# Design review: a minibinder against a tetratricopeptide repeat protein

The target is a tetratricopeptide repeat protein.

Target sequence: MKKILILTAFALGSLAAAQDTTTTTTSTDTTAAPAMMGPESMTPEENFAKAQEYATQADVAYPVPFYDRTLWKSAVDSAYYASAGATDNRDYMAYLGQLYTKTQWWINAFNVWSKMDDLTDAEKDWASLSAAKLAYIALNRGDTETARAYVNKGMEWKSTPSLAAISARLQ

Starting binder: MDEDFDEIRRSDIDFIMFVAEEWLEKNGGSVSFEELYQLLVEINRTLLPNISLEELESIAREVLRR

Folding the sequences together gives this model.
């Protein structure tokens, strides 16, 4: 129980940042611009379709995906609401994880993959990449304890050259 | 503004350089160009190619030159 609450407190730190990100990204950035309904008032299926539309447009407009581009943010926001509105839908959660990974939202990507069981081989690649990036960031700031934790979790999903490189530096 | 994009690209290049250098060191510096290049292509595939294949080739050659 308290370990779950500690994970909730860890997620609360992420949730506070992700709450700001989620709340700011979903409620404040998109609700003022169009005359149409925002993702909060759309069905999960509508939001999933919109996420794919936005991601297709973003791929054309911004071939190197960055989280700060409006179309990439819109794709992620729509994917988030699809998953939040249909929590049993594994495909929506996996798509959200993919978009977080693609747009380099490593914390959010890692958190999504951590909630899922029985990852496919491709999903393990994305999850392990997210872990490797977070471990590398922690390593660069001298936080070897955090770096080691991310390496360990990434290795549970899939051993990769990136994780092995960070692990070697952490010895 | 414009520097955020360049910093993200530089960070990805630094990451790939780090992995390449550690992998080469682990293999005693006796890795062929083709082996190292294929490793970088695989890493870049999982990074959703922020870095061009031309840049990856340059990175592999630089690492082997050391």

All structures and binding effects described here are computed predictions, which only experiments could confirm.

## L47I+N50Q

In the starting binder, which is the initial baseline, Leu47 on helix 2 rests on target Leu129 and loop residue Asn50 on target Val64. The way I see it, L47I+N50Q is a non-event for predicted binding.

Ile47 only grazes Leu129 and Gln50 disengages, while binder Asp12 loses its hydrogen bond to target Gln104. Binder Pro49 takes over at Val64, which may compensate. The baseline stays.

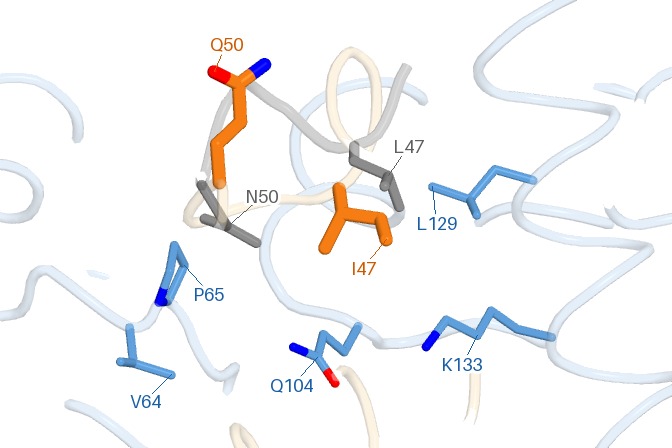
L47I+N50Q near target Val64 and Leu129, with old side chains gray, new ones orange and target residues blue. Here and below, any dashes link polar atoms that lie close in one sampled model; only those that persist from model to model count as bonds in the text.

## F18M+R45Y

Binder Phe18, on helix 1, lies against target Tyr136, Leu139, Ala165, Ile166 and Arg169, while binder Arg45 has no regular partner. For the F18M+R45Y variant, predicted binding strength persists, and neither edit is kept.

The binder repositions. Met18 gives up Leu139 and Ala165, Tyr45 skims target Ile6, and hydrogen bonds to target Gln104 and Tyr136 disappear. A new salt bridge from binder Glu21 to Arg169 may offset these losses.

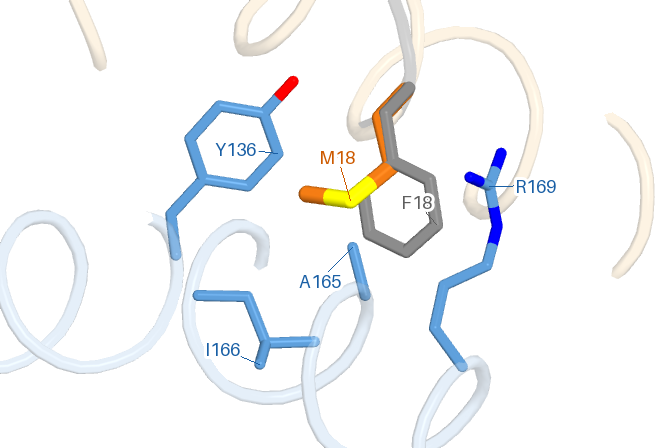
F18M near target Tyr136, Ile166 and Arg169, with the old binder laid onto the new pose.

## F5I+F15P

On binder helix 1, Phe5 touches target Val64 and Phe66, and Phe15 touches target Lys133, Tyr136 and Ser162. The binder with F5I+F15P is predicted to be a far weaker hit than the baseline.

No reliable placement emerges, so there are no new contacts to read. Proline is the likelier culprit, since it removes an aromatic ring and interrupts helical hydrogen bonding, but this candidate does not separate the edits.

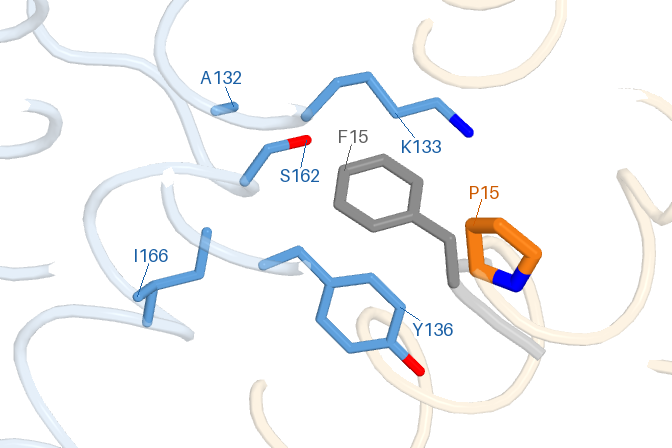
F15P laid onto the earlier design's pose, near target Lys133, Tyr136 and Ser162.

## E22F+T46L

Binder Glu22, on helix 1, touches target Ala165 and forms a salt bridge with target Arg169. Binder Thr46, on helix 2, is unengaged. As I read it, E22F+T46L is a large gain for predicted binding.

Phe22 covers target Ala164, Ala165 and Ala168, whose small side chains plausibly leave room for a ring. Leu46 reaches target Asp125, Trp126 and Leu129, and binder Trp23 meets target Pro161. The added nonpolar burial probably outweighs losing the salt bridge, a backbone hydrogen bond to target Tyr136 and contact with target Leu139. Neither edit can be credited alone, and both enter the baseline.

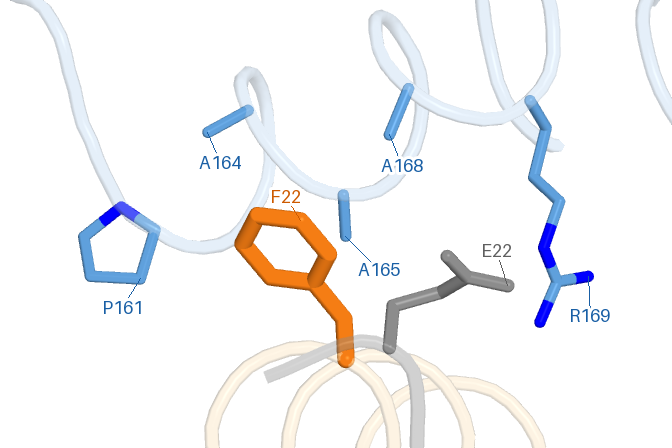
E22F beside target Ala164, Ala165, Ala168 and Arg169.

## I43T+L46K

On binder helix 2, Ile43 brushes target Ser162, and Leu46 sits against target Asp125, Trp126 and Leu129. For the I43T+L46K variant, predicted binding strength shrinks.

Neither new residue holds a contact. The binder moves, its Leu47 and Leu48 take over the vacated patch, and its Arg45 loses a salt bridge to Asp125. Despite that nearby acid, this face seems to prefer nonpolar side chains.

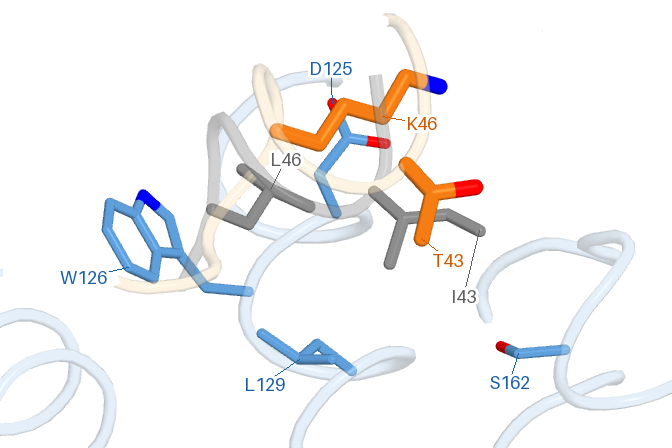
I43T+L46K with target Asp125, Trp126, Leu129 and Ser162.

## D4T+S11V

On binder helix 1, Asp4 has no lasting partner and Ser11 just reaches target Lys133. The binder with D4T+S11V is a weaker predicted hit than the baseline.

In an altered pose, Thr4 meets target Phe66, Val11 remains marginal and binder Leu47 gains Lys133. The hydrogen bond from binder Asp12 to target Gln104 breaks, which may cost more than the new packing returns.

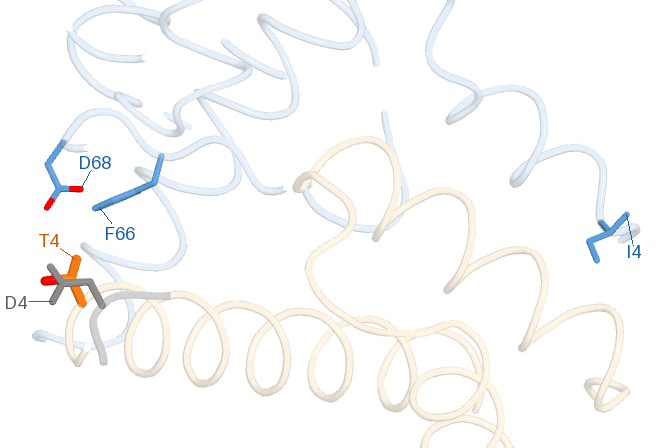
D4T near target Phe66 and Asp68.

## E7P+R45L

Binder Glu7 grazes target Lys3, and binder Arg45 pairs with target Asp125. The way I see it, E7P+R45L is a loss for modelled binding.

Both replacements are out of contact, and the binder settles differently. The missing salt bridge, a proline straining helix 1, or both could be responsible.

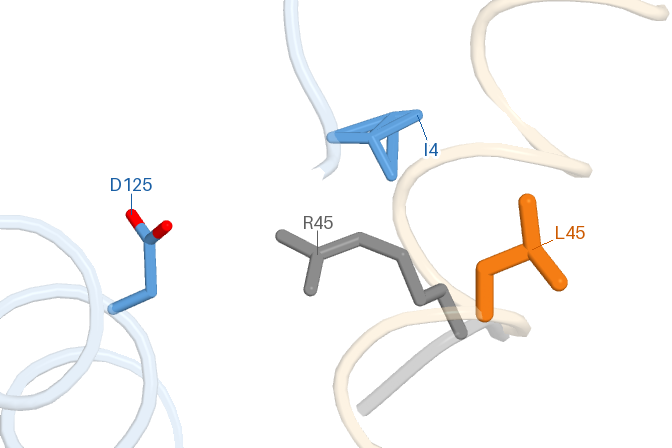
R45L with target Ile4 and Asp125.

## D12V+L47I

Binder Asp12 hydrogen-bonds to target Gln104 and forms a salt bridge with target Lys133. Binder Leu47 now leans on target Trp106 and Leu129. For the D12V+L47I variant, computed binding strength shrinks sharply.

Ile47 keeps both partners, whereas Val12 merely brushes Gln104. This points to position 12, where valine offers neither a charge nor a side-chain hydrogen bond.

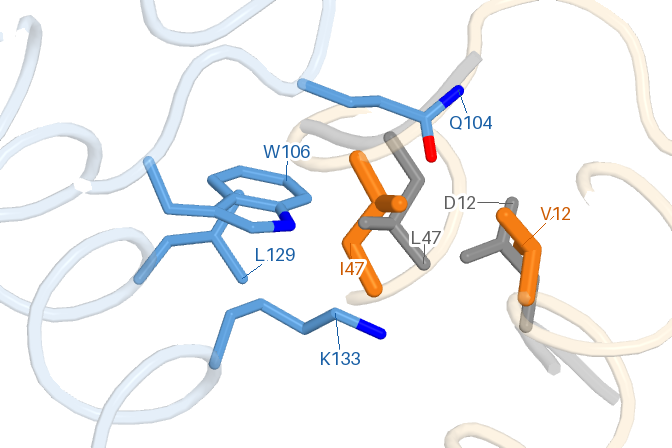
D12V+L47I among target Gln104, Trp106, Leu129 and Lys133.

## F5I+L48S

In this baseline, binder Phe5 only skims target Arg69, and the binder's loop residue Leu48 rests on target Lys102. The binder with F5I+L48S is a stronger predicted hit than the baseline.

Ile5 settles against Arg69. Ser48 touches target Pro65 and hydrogen-bonds to the Lys102 backbone, while binder Leu47 gains target Lys133. A small hydroxyl-bearing side chain may let the loop seat more snugly, though either edit could supply the gain. Both are carried forward.

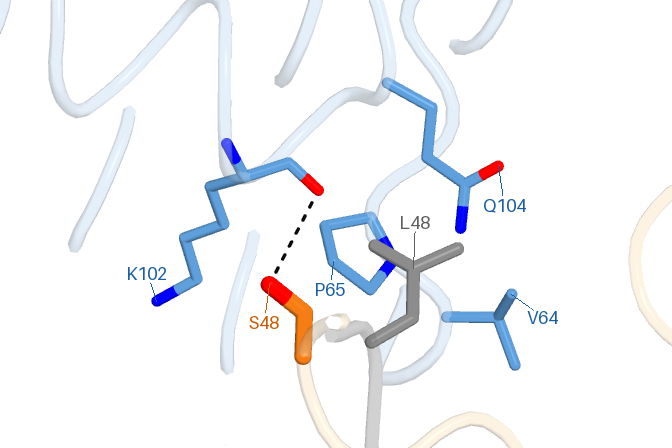
L48S near target Pro65, Lys102 and Gln104.

## D4P+L47I

Binder Asp4 now sits near the like charge of target Asp68, and binder Leu47 spans target Trp106, Leu129 and Lys133. I read D4P+L47I as a loss for predicted binding.

Pro4 makes no lasting contact, and Ile47 retains only Leu129. Reduced packing may outweigh any relief from repulsion. L47I was tolerated alongside N50Q in the starting design, so any cost probably depends on context.

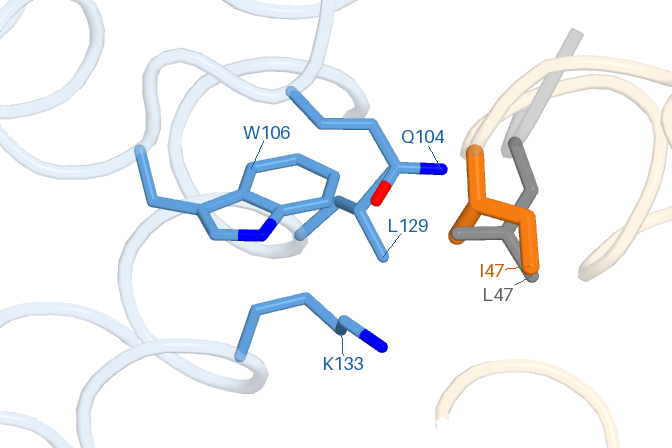
L47I with target Trp106, Leu129 and Lys133.

## E3T+L39W

Binder Glu3 is free of the target, while Leu39 on binder helix 2 touches target Pro161. For the E3T+L39W variant, expected binding strength falls steeply.

Thr3 stays free and Trp39 still meets Pro161. Binder Ser48 gains a backbone hydrogen bond to target Gln104, but binder Leu47 leaves target Trp106 and Leu129. The bulky indole may disturb the seating of helix 2 farther along.

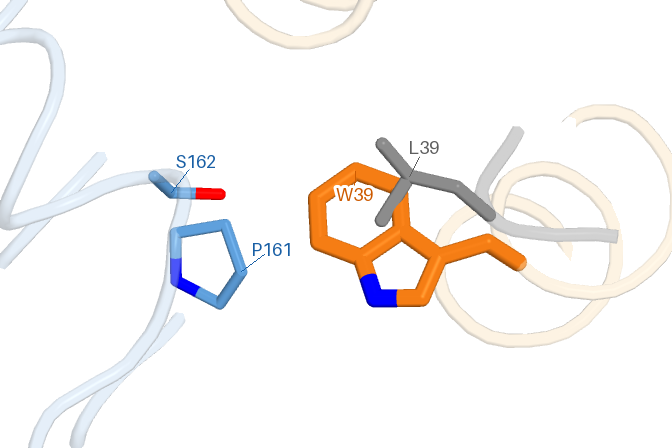
L39W beside target Pro161 and Ser162.

## M1F+L47I

Met1, at the binder's tip, has no settled partner, and binder Leu47 contacts target Trp106, Leu129 and Lys133. The binder with M1F+L47I is modelled as a weaker hit than the baseline.

Phe1 finds nothing to hold, and Ile47 again keeps only Leu129. Isoleucine branches closer to the backbone than leucine and may fit this baseline less well, although a cost from M1F cannot be excluded.

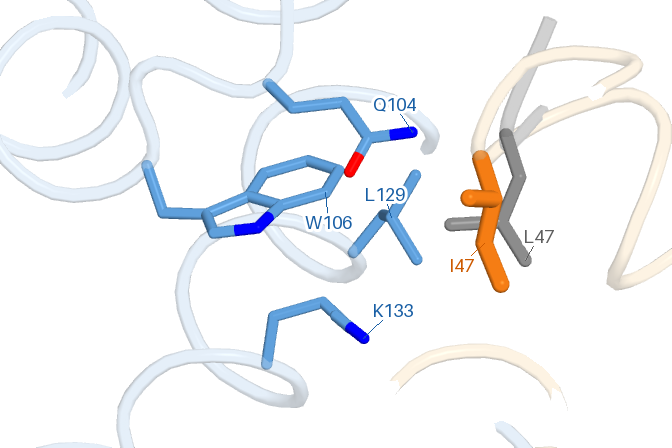
L47I near target Gln104, Trp106, Leu129 and Lys133.

## M1F+E3L

Neither Met1 nor Glu3 of the binder engages the target consistently. To my eye, M1F+E3L is a large loss for predicted binding.

Leu3 makes a backbone hydrogen bond to target Arg69 in a changed pose. Binder Ser48 adds contacts with target Lys102 and Gln104, but binder Leu47 loses target Trp106 and Lys133. A greasier N-terminus may favor a poorer overall placement.

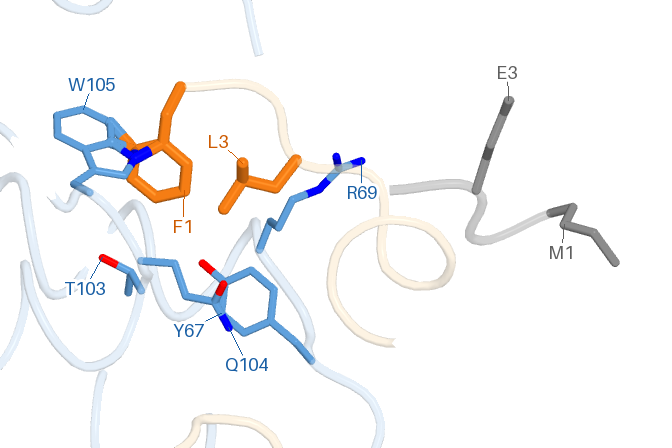
M1F+E3L near target Tyr67, Arg69 and Trp105, with the old binder laid onto the new pose.

## M1F+D4P

This candidate replaces the binder's unengaged Met1 and its Asp4, which lies near target Asp68. For the M1F+D4P variant, predicted binding strength shrinks.

Phe1 remains unattached and Pro4 meets target Phe66, while binder Leu47 slips from target Trp106 and Lys133. That distant loss may matter, but the local contacts do not explain it.

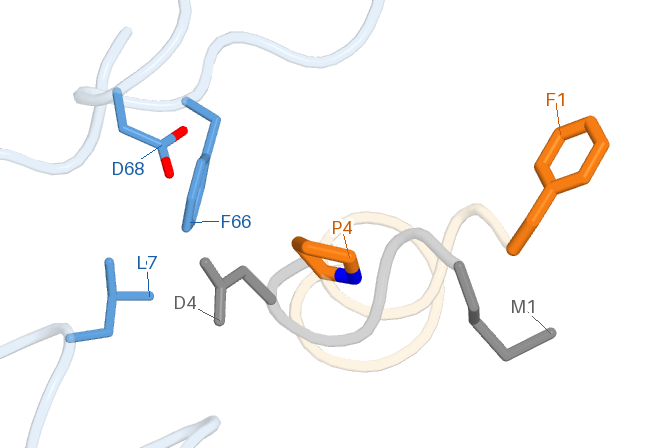
M1F+D4P with target Leu7, Phe66 and Asp68.

## M1F+D12N

Binder Met1 has no partner, whereas binder Asp12 links to target Gln104 and Lys133. The binder with M1F+D12N is a weaker predicted hit than the baseline.

Phe1 adds no contact. Asn12 hydrogen-bonds to Lys133 but loses the salt bridge and Gln104, and binder Leu47 leaves target Trp106 and Leu129. Asparagine is close to aspartate in size, which suggests that the charge matters, though M1F clouds the comparison.

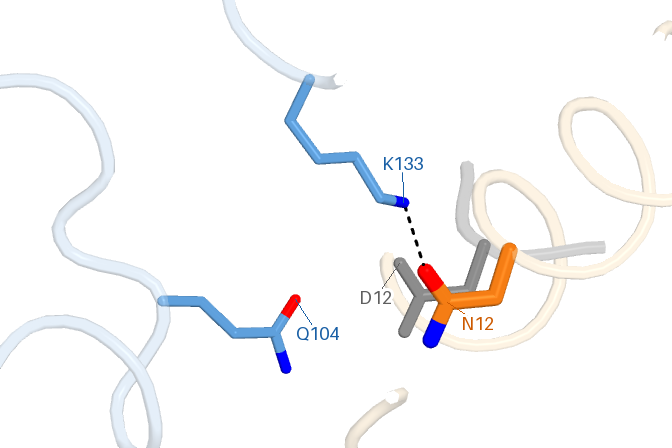
D12N with target Gln104 and Lys133.

## M1F+I8E

Binder Ile8, on helix 1, lies against target Phe66, and binder Met1 is free. The way I see it, M1F+I8E is a large loss for computed binding.

Phe1 grazes target Arg69, and Glu8 still meets Phe66, probably a poor setting for a carboxylate that prefers water. Binder Ile5 and Pro49 pick up target Val64, but binder Leu47 loses target Trp106 and Leu129.

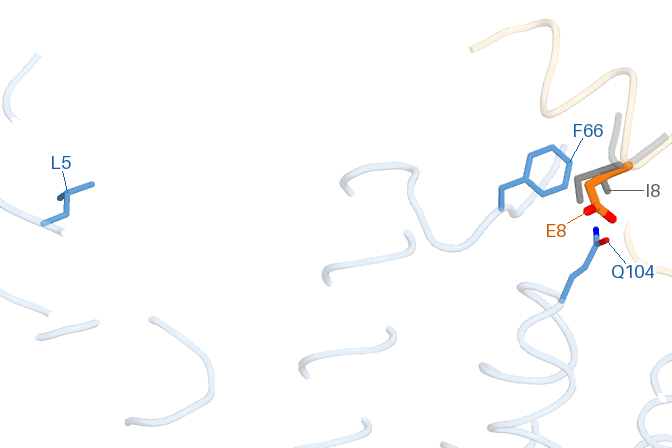
I8E near target Phe66 and Gln104.

## D12E+S48E

Binder Asp12 engages target Gln104 and Lys133, while binder Ser48 touches target Pro65 and hydrogen-bonds to the backbone of target Lys102. For the D12E+S48E variant, predicted binding strength drops greatly.

Glu12 keeps Gln104 but loses its salt bridge. Glu48 stays on Pro65 and trades the backbone bond for packing and a salt bridge with Lys102, and binder Leu47 loses target Trp106. The longer side chains probably spoil the geometry, even with complementary charges nearby.

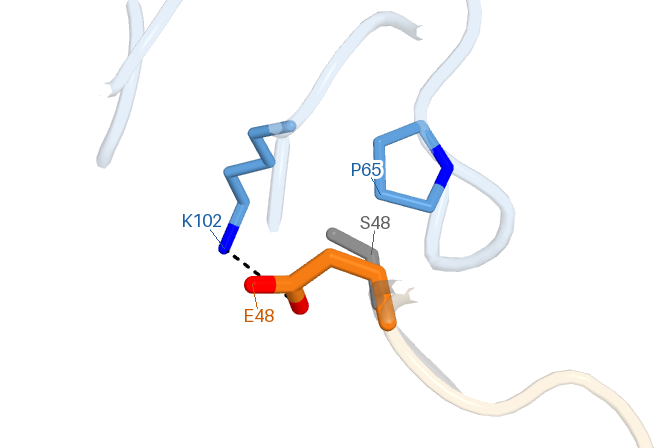
S48E beside target Pro65 and Lys102.

## I8L+F18Y

Binder Ile8 touches target Phe66, and binder Phe18 nestles among target Tyr136, Leu139, Ala165, Ile166 and Arg169. The binder with I8L+F18Y is predicted to be a far weaker hit than the baseline.

Leu8 keeps Phe66, but Tyr18 loses Leu139, and the binder shifts, with its Leu47 leaving target Trp106 and Lys133. The earlier Met18 candidate also lost Leu139 without a net penalty, so an ill-fitting hydroxyl or the changed shape at position 8 seems a likelier cause.

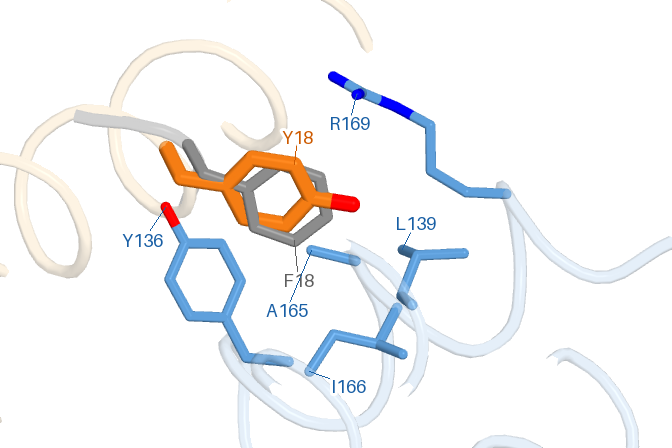
F18Y among target Tyr136, Leu139, Ala165, Ile166 and Arg169.

## F5I+E22F+T46L+L48S

The best design combines E22F+T46L with F5I+L48S. It is predicted to bind far better than the starting binder, with a confidently modelled interface.

Final binder: MDEDIDEIRRSDIDFIMFVAEFWLEKNGGSVSFEELYQLLVEINRLLSPNISLEELESIAREVLRR

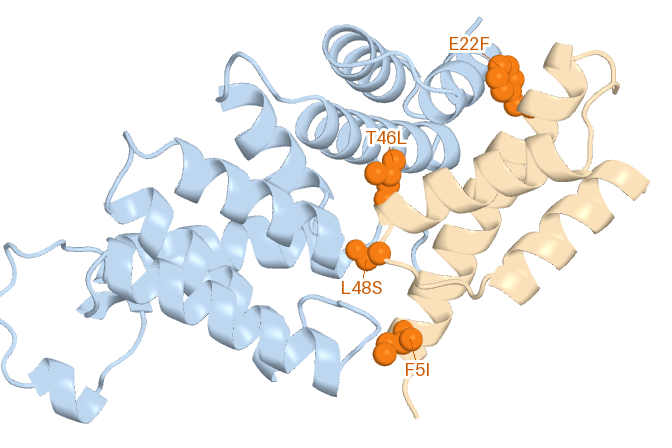
The whole final complex, with the target pale blue, the binder pale orange and side chains that differ from the start as orange spheres.

## What this target wants from a binder

The predictions favor a broad nonpolar face against the target's helices. Binder Phe15 and Phe18 cover the area around target Tyr136, and binder Phe22 covers target Ala164, Ala165 and Ala168. Binder Val19, Trp23 and Leu39 gather around target Pro161. Leucines suit binder positions 46 and 47, and Leu47's contact with target Trp106, Leu129 and Lys133 is worth checking after any edit, since it erodes in many weaker candidates. Binder Ile5 and Ile8 add packing against the target loop at Arg69 and Phe66.

The favored polar contacts appear to need specific geometry: binder Asp12 with target Gln104 and Lys133, binder Arg45 with target Asp125, and a small binder Ser48 with the backbone of target Lys102.

The predictions argue against prolines in helix 1, charges at binder positions 8 and 46, extra bulk at 18 and 39, longer acids at 12 and 48, and a greasier N-terminus. Removing like-charge neighbors is not enough, as several weaker candidates eliminate binder Asp4 or separate binder Glu42 from target Asp125. Because every candidate pairs its edits, these single-position preferences remain inferences.